The target is endoribonuclease YbeY from Candidatus Yanofskybacteria.

Target sequence: MKFDIVFRNQTGYKKFKESFFKAVLNTAFEVLKFKKNIELSVNLVSEKDISRLNKKYRGLNKTTDVLSFPLGEHKSYDILPLGDIFICPGFAVKEAAKLNIAIEKEMAWLAIHGVLHLLGFDHEKSKKAAGKMSKTEQLILKKWENRI

Starting binder sequence: MAESIGADGLTEDQQVALLLAQMLRVLVGNVLDLSDPEDRAAFEELDRELEGMTAEEVEARLERFARENPENAEVVAAILQ

Predicted complex (target, then binder):
């Protein structure tokens, strides 16, 4: 399985590079048994920018909540374009400190969580659904941790 | 009773059913070759089958999928915990 990531960092926080997210998300796609080439973007943004994008991103999440395996659309390409993930390292640092976990683990979880949402996994209003999604995220996260 | 209905009008069981169905669609789509018309027809039949299923029915369908596709057993087991 091959995939392409478009990585943009629009913050002053330089700890996490494209290679970090590529390793995390490659693990996610291997767990889910993807065979096709996948294309997506990972964008690191400020707290101000993610608040602004939350309104716009909720609309994008609404459109990405639909599983899109266009049956004829990709047969001439071997690429599945999933969409865009936005992460705020400033919130992630605060949350990791609050939870007393490594920032690397929090950032990996955010990337995994974002990709599951792009695949249409929605748990927003159900604790049972959130629990099922969390089990999937934990499997992926554990597999990624075992590789590092 | 109102506690069982979320803001979008779906019960908790309906929301779980939708999530599990989506997980199954992703896993099945990754086993099939959707450029093959026979596999595409099978995927479309699965999509119709899942419509209206309860969470328990989708769980059973995931279990059957795992038995038929042992390489997916670990991820299905995690989903169904």
């Amino acid at each position: 399985m091959k995939f392409d990531i478009v990585f943009r960092n629009q913050t002053g926080y330089k700890k996490f590079k494209e290679s970090f997210f590529k390793a995390v998300l490659n693990t996610a796609f291997e767990v889910l048994k993807f065979k096709k080439n996948i294309e997506l973007s990972v964008n690191l943004v400020s707290e101000k920018d993610i608040s602004r994008l939350n309104k716009k991103y909720r609309g994008l999440n609404k459109t990405t909540d639909v599983l899109s395996f266009p049956l004829g659309e990709h047969k001439s390409y071997d690429i599945l374009p999933l969409g865009d993930i936005f992460i705020c390292p400033g919130f992630a640092v605060k949350e990791a400190a609050k939870l007393n976990i490594a920032i690397e683990k929090e950032m990996a979880w955010l990337a995994i969580h974002g990709v599951l949402h792009l695949l249409g996994f929605d748990h927003e209003k159900s604790k049972k659904a959130a629990g099922k999604m969390s089990k999937t995220e934990q499997l992926i996260l554990k597999k990624w941790e075992n590789r590092i | 009773m109102a506690e069982s209905i979320g803001a979008d009008g779906l019960t908790e069981d309906q929301q779980v059913a939708l999530l599990l169905a989506q997980m199954l669609r992703v896993l099945v789509g990754n086993v099939l070759d959707l450029s093959d018309p026979e596999d595409r027809a099978a995927f479309e039949e699965l999509d119709r089958e899942l419509e209206g299923m309860t969470a328990e029915e989708v769980e059973a369908r995931l279990e059957r999928f795992a038995r038929e596709n042992p390489e997916n057993a670990e991820v299905v087991a995690a989903i169904l915990q």

All structures and binding outcomes described here are computed predictions rather than experimental measurements.

## Variant 1: L20A and A55P

L20A shortens a leucine in binder helix 1 that rests against the target's Lys132. A55P puts proline in helix 3, where Ala55 has no lasting target contact. The binder bearing both is predicted to fall far below the starting design, which stays the current lead.

No reliable binding arrangement emerges. Proline tends to disrupt helices, making A55P a plausible cause, though this pair cannot separate the two effects.

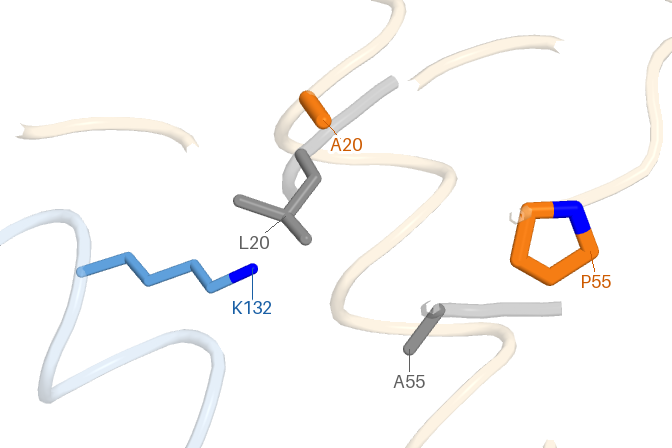
L20A and A55P are shown with target Lys132, with old side chains in gray, new ones in orange and target residues in blue. Each close-up shows one of several predicted models, with close polar atoms joined by dashes; some don't hold up in repeat predictions, and the text doesn't count them.

## Variant 2: M1R, E12D, N72S and I79F

In binder helix 1, Glu12 touches target Lys128 and hydrogen-bonds to its backbone. In helix 4, Asn72 grazes target Lys33, and Ile79 grazes target Lys132 and Thr136. Met1 has no steady partner. Introducing M1R, E12D, N72S and I79F raises predicted affinity, and this variant becomes the current lead.

Asp12 hydrogen-bonds to target Ser126 while staying against Lys128, and Phe79 settles against target Leu32 and Thr136. Elsewhere, binder Val16 reaches target Lys132, and binder Leu27 and Glu71 engage target Lys33. The shorter acid may suit the serine hydroxyl, and the ring may fill space that isoleucine left open, but neither is tested alone.

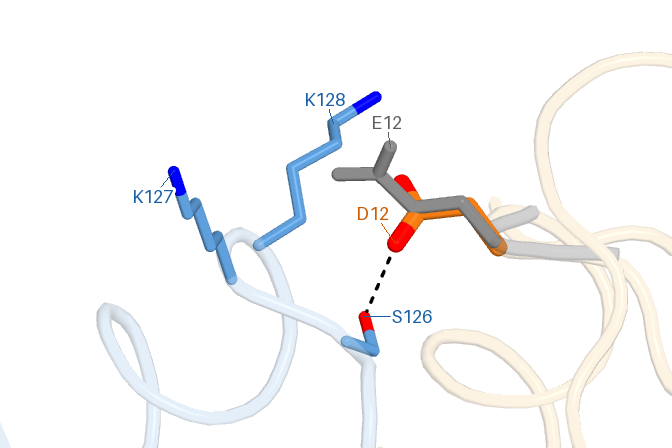
E12D is shown with target Ser126, Lys127 and Lys128.

## Variant 3: M23R and E74K

M23R replaces a helix 1 methionine lying against target Phe121. E74K reverses the charge of a helix 4 glutamate that touches target Leu139 and forms a salt bridge with Lys143. Predicted binding worsens sharply.

The variant cannot be placed with confidence. Arg23 probably brings charge into a hydrophobic patch, while Lys74 would face a like charge on the target.

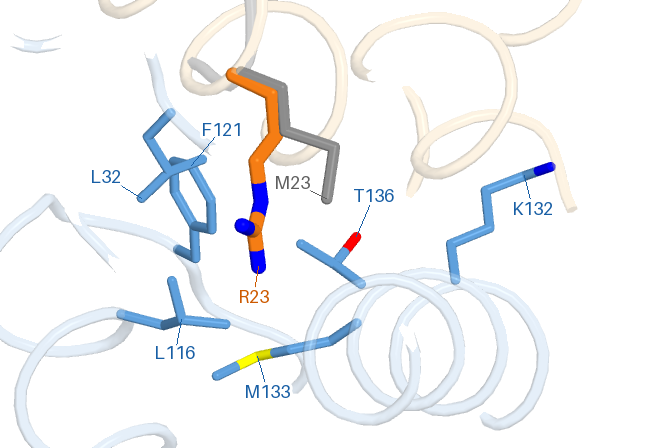
M23R is overlaid on the earlier pose, near target Leu32, Phe121 and Met133.

## Variant 4: V28I and F79V

V28I alters a helix 1 residue with no steady target contact, and F79V removes the ring lying against target Leu32 and Thr136. The binder bearing these mutations is predicted to underperform the current lead.

Val79 touches target Lys132 instead, and binder Glu59 loses its salt bridge to that lysine. Some contacts appear elsewhere, but valine, smaller and less suited to helices, may be a poor substitute for the ring.

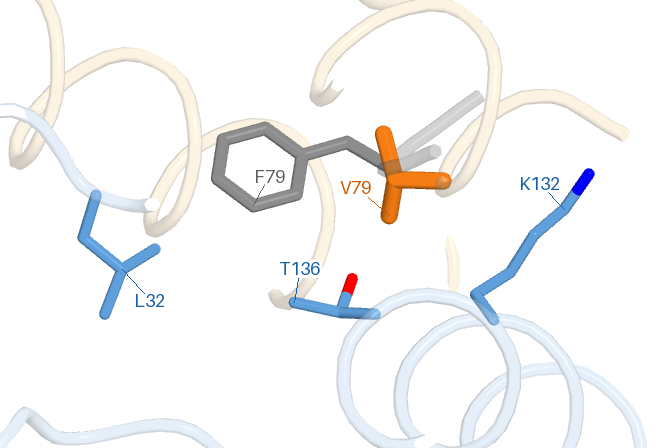
F79V is shown with target Leu32, Lys132 and Thr136.

## Variant 5: A2S and L20A

A2S changes a residue in the binder's opening loop that has no regular partner, while L20A trims the leucine touching target Lys132. Introducing the pair raises predicted affinity, and both are carried forward.

Neither new residue holds a target contact. However, binder Leu19 gains target Met133, binder Met23 gains target Leu32, and Phe79 moves from target Leu32 and Thr136 to Lys132. Removing bulk may let helix 1 seat differently. The result also points to proline as the likelier problem in variant 1.

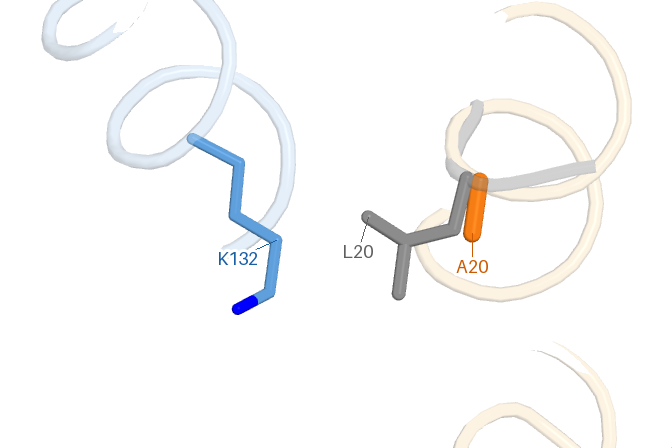
L20A is shown beside target Lys132.

## Variant 6: I5A, D12E, L19F and F79A

L19F enlarges the leucine nestled among target Phe121, Ala129 and Met133. D12E lengthens the acid bonded to target Ser126, F79A removes the ring on target Lys132, and I5A changes a noncontacting loop residue. Modelled binding becomes much worse.

Glu12 lacks the serine hydrogen bond, Ala79 only brushes the target, and both Phe19 and binder Val16 lose target Ala129. Several losses probably add up.

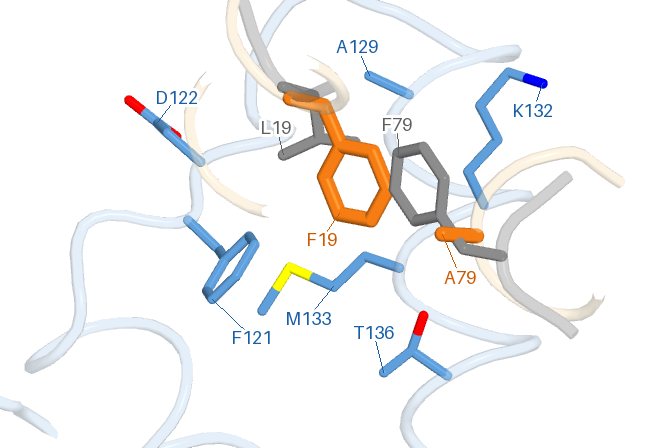
L19F and F79A are shown with target Phe121, Ala129, Lys132, Met133 and Thr136.

## Variant 7: I5N and F79Q

I5N and F79Q put polar amides in place of binder Ile5, which has no stable contact, and Phe79, which leans on target Lys132. This binder is predicted to perform far below the current lead.

Its placement is uncertain. Glutamine may cover the lysine's hydrocarbon stem less well than phenylalanine does, although I5N could also contribute.

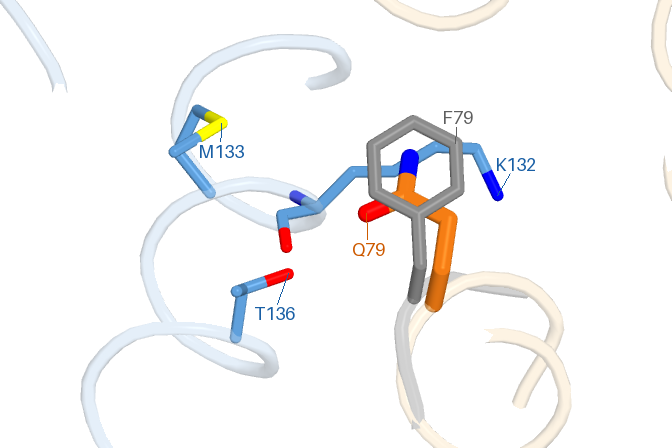
F79Q is overlaid on the earlier pose, near target Lys132, Met133 and Thr136.

## Variant 8: E3R, N30R, R40A and E71L

Asn30 in binder helix 1 hydrogen-bonds to the backbone of target Leu32 and touches Lys33 and Phe34. Binder Glu71 bonds through its backbone to target Lys33, Arg40 skims target His74, and Glu3 has no steady partner. Introducing E3R, N30R, R40A and E71L greatly lowers predicted affinity.

No dependable complex results. Arginine is probably too long to reproduce Asn30's bond, and the added net positive charge may be unwelcome at this lysine-rich site.

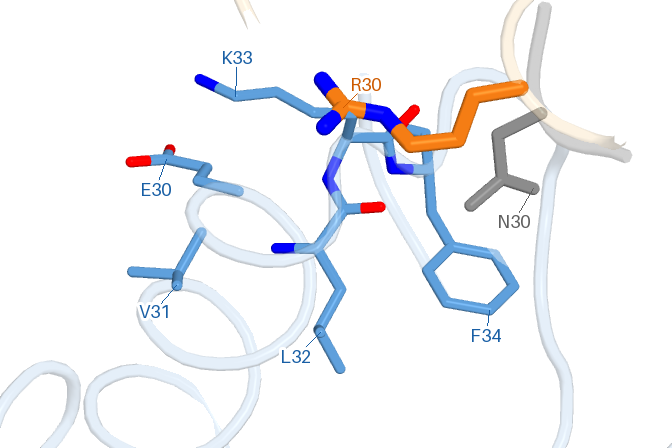
N30R is overlaid on the earlier pose, near target Leu32, Lys33 and Phe34.

## Variant 9: L19W and Q81D

L19W puts a large ring where leucine meets target Phe121, Ala129 and Met133. Q81D makes an acid of the binder's last residue, which just reaches target Lys135. Computed binding deteriorates greatly.

Trp19 keeps leucine's partners and adds a hydrogen bond to the backbone of target Asp122, while Asp81 forms a salt bridge with target Lys135. These contacts do not explain the decline; strain from fitting tryptophan is one possibility.

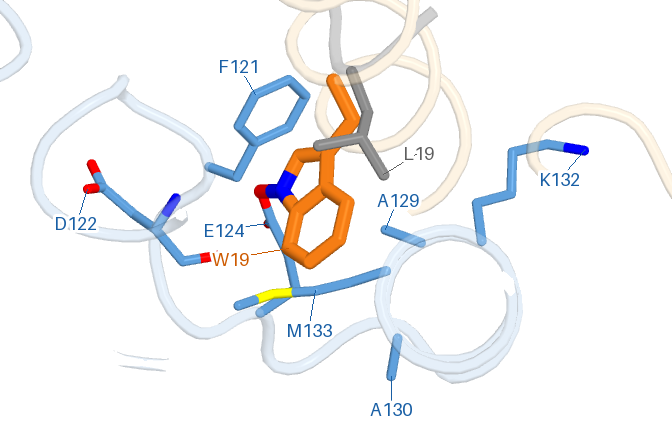
L19W is shown with target Phe121, Asp122, Ala129 and Met133.

## Variant 10: V16F and F79W

V16F enlarges a helix 1 valine touching target Lys128, Ala129 and Lys132, and F79W enlarges the ring on that same Lys132. The binder bearing both is predicted to trail the current lead by a wide margin.

Trp79 reaches target Phe121, but Phe16 loses target Ala129. The binder's Asp12 hydrogen bond and Glu59 salt bridge also disappear, suggesting that extra bulk displaces neighboring interactions.

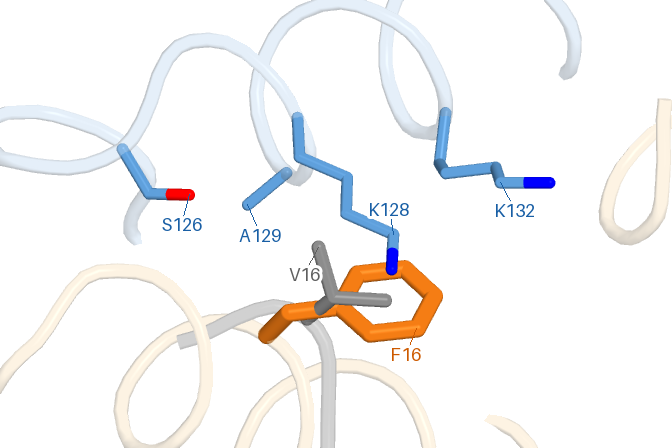
V16F is shown with target Ser126, Lys128, Ala129 and Lys132.

## Variant 11: E3H, V16A, L19F and Q81E

V16A and L19F shrink one and enlarge the other of the binder residues flanking target Ala129. Q81E changes the terminus near target Lys135, and E3H a noncontacting loop position. Introducing them lowers expected affinity steeply.

The binder shifts on the target. Phe19 adds target Asp122 and Lys132, and Glu81 rests on target Lys135, but Ala16 retains only target Lys128. The original valine and leucine may set the helix's position better.

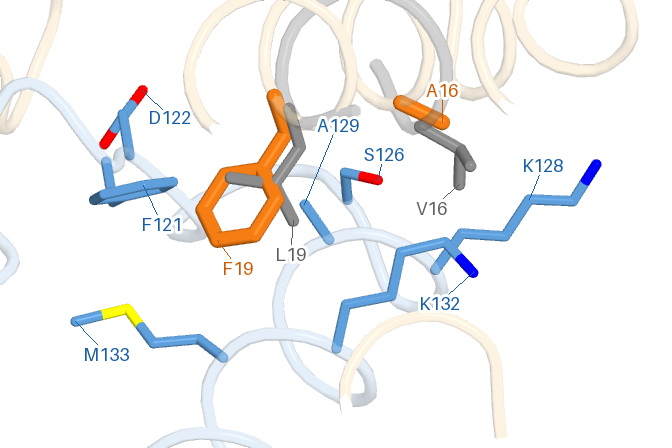
L19F and V16A are shown with target Phe121, Lys128, Ala129 and Lys132.

## Variant 12: L19V, Q22N, L34T and E74I

Q22N shortens a helix 1 glutamine that hydrogen-bonds to the backbone of target Leu119 and lies against Gly120 and Phe121. L19V shrinks the leucine beside target Met133, E74I removes the acid paired with target Lys143, and L34T changes a loop residue without steady contacts. Predicted binding worsens severely.

No convincing arrangement is found. Val19 and Asn22 may fall short of their partners, and isoleucine cannot form a salt bridge.

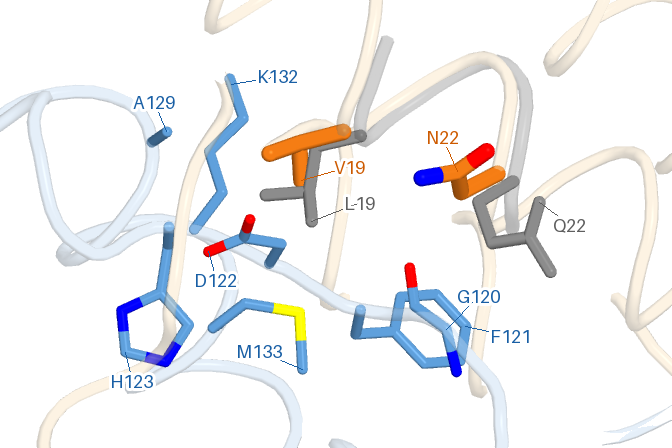
L19V and Q22N are overlaid on the earlier pose, near target Gly120, Phe121, Ala129 and Met133.

## Variant 13: A7I and N30D

A7I enlarges a loop alanine touching target Lys125, and N30D replaces the amide bonded to the backbone of target Leu32. The resulting binder does far worse than the current lead in the prediction.

Its position is unresolved. Aspartate matches asparagine's size but lacks its side-chain hydrogen-bond donor, which could matter opposite a backbone carbonyl. Crowding by Ile7 is also possible.

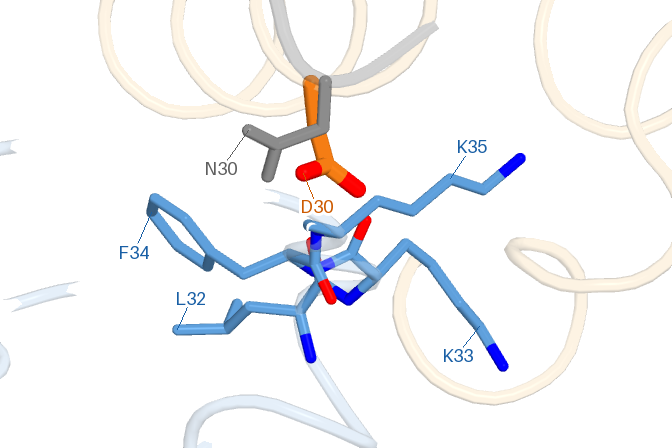
N30D is overlaid on the earlier pose, near target Leu32, Lys33, Phe34 and Lys35.

## Variant 14: L19M and V26G

Binder Leu19 and Val26 both contact target Phe121 from helix 1, with Val26 also meeting target Phe34. Introducing L19M and V26G causes a large drop in predicted affinity.

The complex is poorly defined. Methionine stays hydrophobic, whereas glycine removes a side chain and loosens helices, so V26G seems the stronger suspect without being isolated.

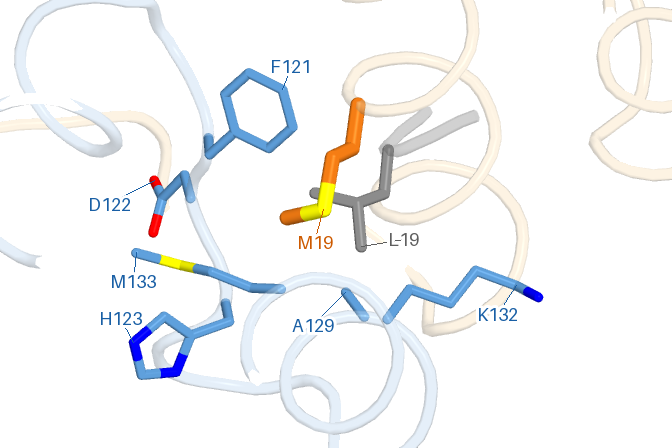
L19M is shown with target Phe121, His123, Ala129 and Met133.

## Variant 15: Q22H and E71L

Q22H replaces the glutamine bonded to target Leu119, and E71L changes the helix 4 residue whose backbone bonds to target Lys33. Binding with this pair is predicted to be far weaker.

No trustworthy placement emerges. Histidine's rigid ring may miss the geometry that glutamine achieves, and losing an acid near a target lysine could add to the cost.

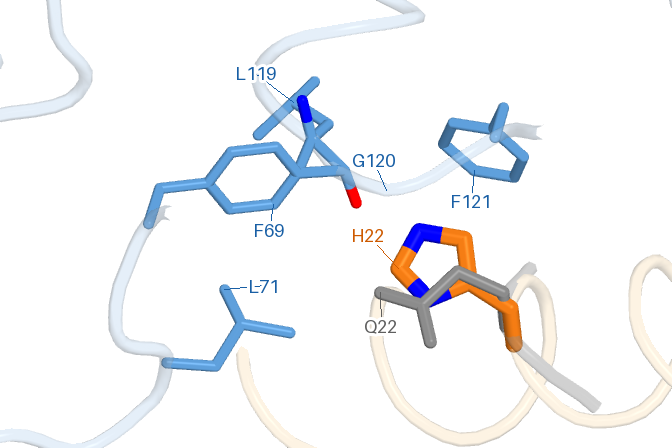
Q22H is overlaid on the earlier pose, near target Leu119, Gly120 and Phe121.

## Variant 16: M23R and L80R

M23R replaces the methionine now contacting target Leu32 and Phe121, and L80R a helix 4 leucine that grazes target Lys132. The binder bearing both arginines is expected to lag far behind the current lead.

It finds no reliable orientation. As M23R also appears in variant 3, charge in this hydrophobic patch is a likely shared cause.

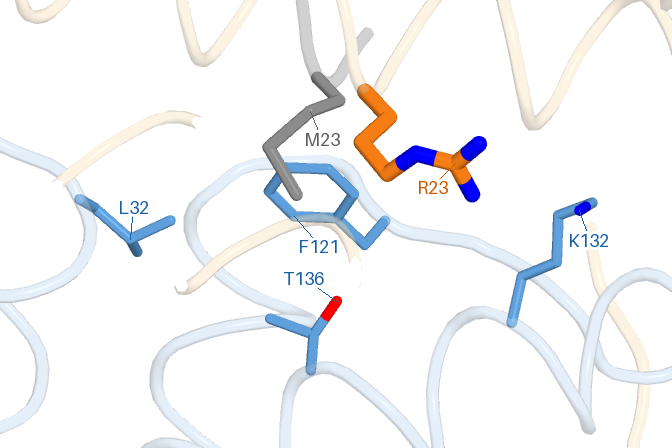
M23R is overlaid on the earlier pose, near target Leu32, Phe121, Lys132 and Thr136.

## Variant 17: Q22F and F79S

Q22F swaps the amide bonded to target Leu119 for a ring, while F79S removes the ring against target Lys132. Introducing them lowers modelled affinity drastically.

The bound arrangement is unclear. Phenylalanine's side chain cannot supply glutamine's hydrogen bond, and serine offers little nonpolar surface, so both may contribute.

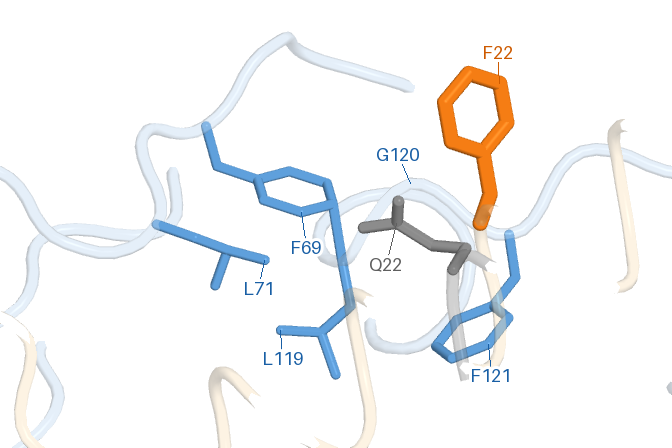
Q22F is overlaid on the earlier pose, near target Phe69, Leu71, Leu119 and Phe121.

## Variant 18: E74N and V75L

In helix 4, E74N neutralizes the partner of target Lys143, and V75L lengthens a valine touching target Val31 and Leu139. Predicted binding falls off sharply.

The binder cannot be positioned reliably. Loss of the salt bridge is plausible here, as in variants 3 and 12, and Leu75 may also crowd its neighbors.

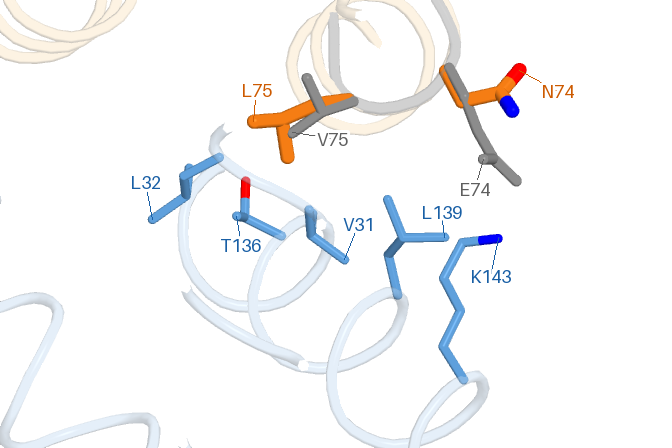
V75L and E74N are overlaid on the earlier pose, near target Val31, Leu139 and Lys143.

## Variant 19: G6A and A41R

G6A adds a methyl group in the binder's opening loop, and A41R adds a charge in helix 2. Neither original residue holds a target contact. The binder bearing both is predicted to outperform the current lead and replaces it.

Ala6 now touches target Lys125, and the backbone of binder Leu80 hydrogen-bonds to target Lys132. Arg41 has no steady partner. Alanine may stiffen the loop while adding contact, though an indirect effect of Arg41 remains possible.

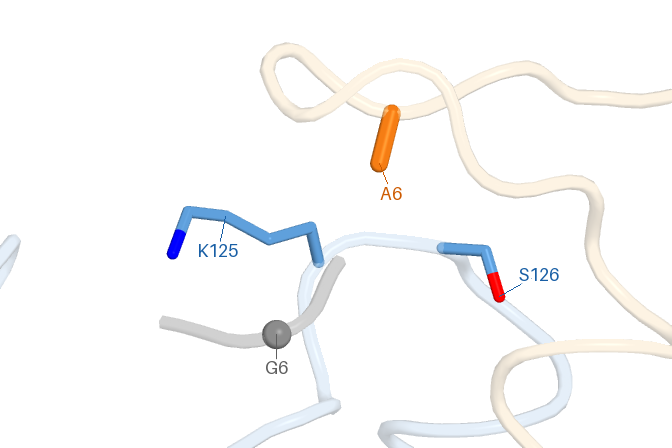
G6A is shown near target Lys125 and Ser126, with the old binder overlaid on the new pose.

## What the predictions favor

The best design overall is variant 19, which carries M1R, A2S, G6A, E12D, L20A, A41R, N72S and I79F. It is predicted to bind far better than the starting design, with a confidently modelled interface.

Final binder sequence: RSESIAADGLTDDQQVALLAAQMLRVLVGNVLDLSDPEDRRAFEELDRELEGMTAEEVEARLERFARENPESAEVVAAFLQ

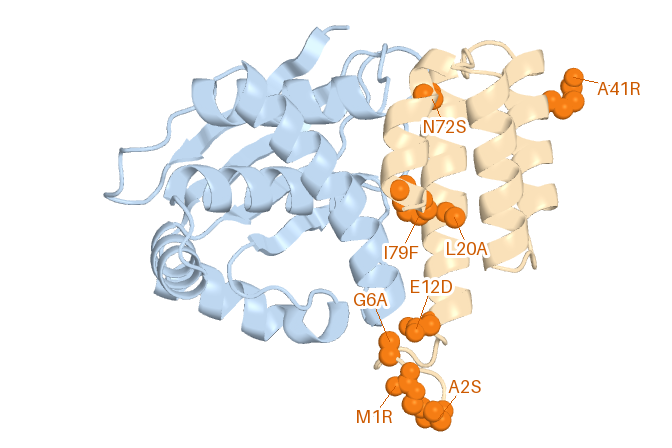
The whole final complex shows the target in pale blue and the binder in pale orange, with side chains that differ from the start as orange spheres.

The predictions favor a stripe of medium-sized hydrophobic side chains on binder helix 1. Val16, Leu19, Met23, Val26 and Leu27 cover the target surface around Ala129, Phe121, Phe34 and Leu32. Polar residues of suitable length secure this stripe: binder Asp12 bonds to target Ser126, while binder Gln15, Gln22 and Asn30 bond to the target backbone around Lys125, Leu119 and Leu32, respectively.

On helix 4, the favored pattern is an acid at position 74 for target Lys143, compact Val75 and Ala78 against target Leu139, and phenylalanine at 79 against target Lys132, which also pairs with binder Glu59 from helix 3. Alanines at binder positions 6 and 20 accompany predicted gains.

The predictions argue against aromatic bulk at binder positions 16 and 19, arginine at 23, replacing Gln22, Asn30, Glu74 or Phe79, and putting proline or glycine into the helices. Because every variant combines mutations, these preferences are inferences. Together they suggest that this target rewards side chains that fit without disturbing their neighbors, and that extra contacts alone do not ensure better predicted binding.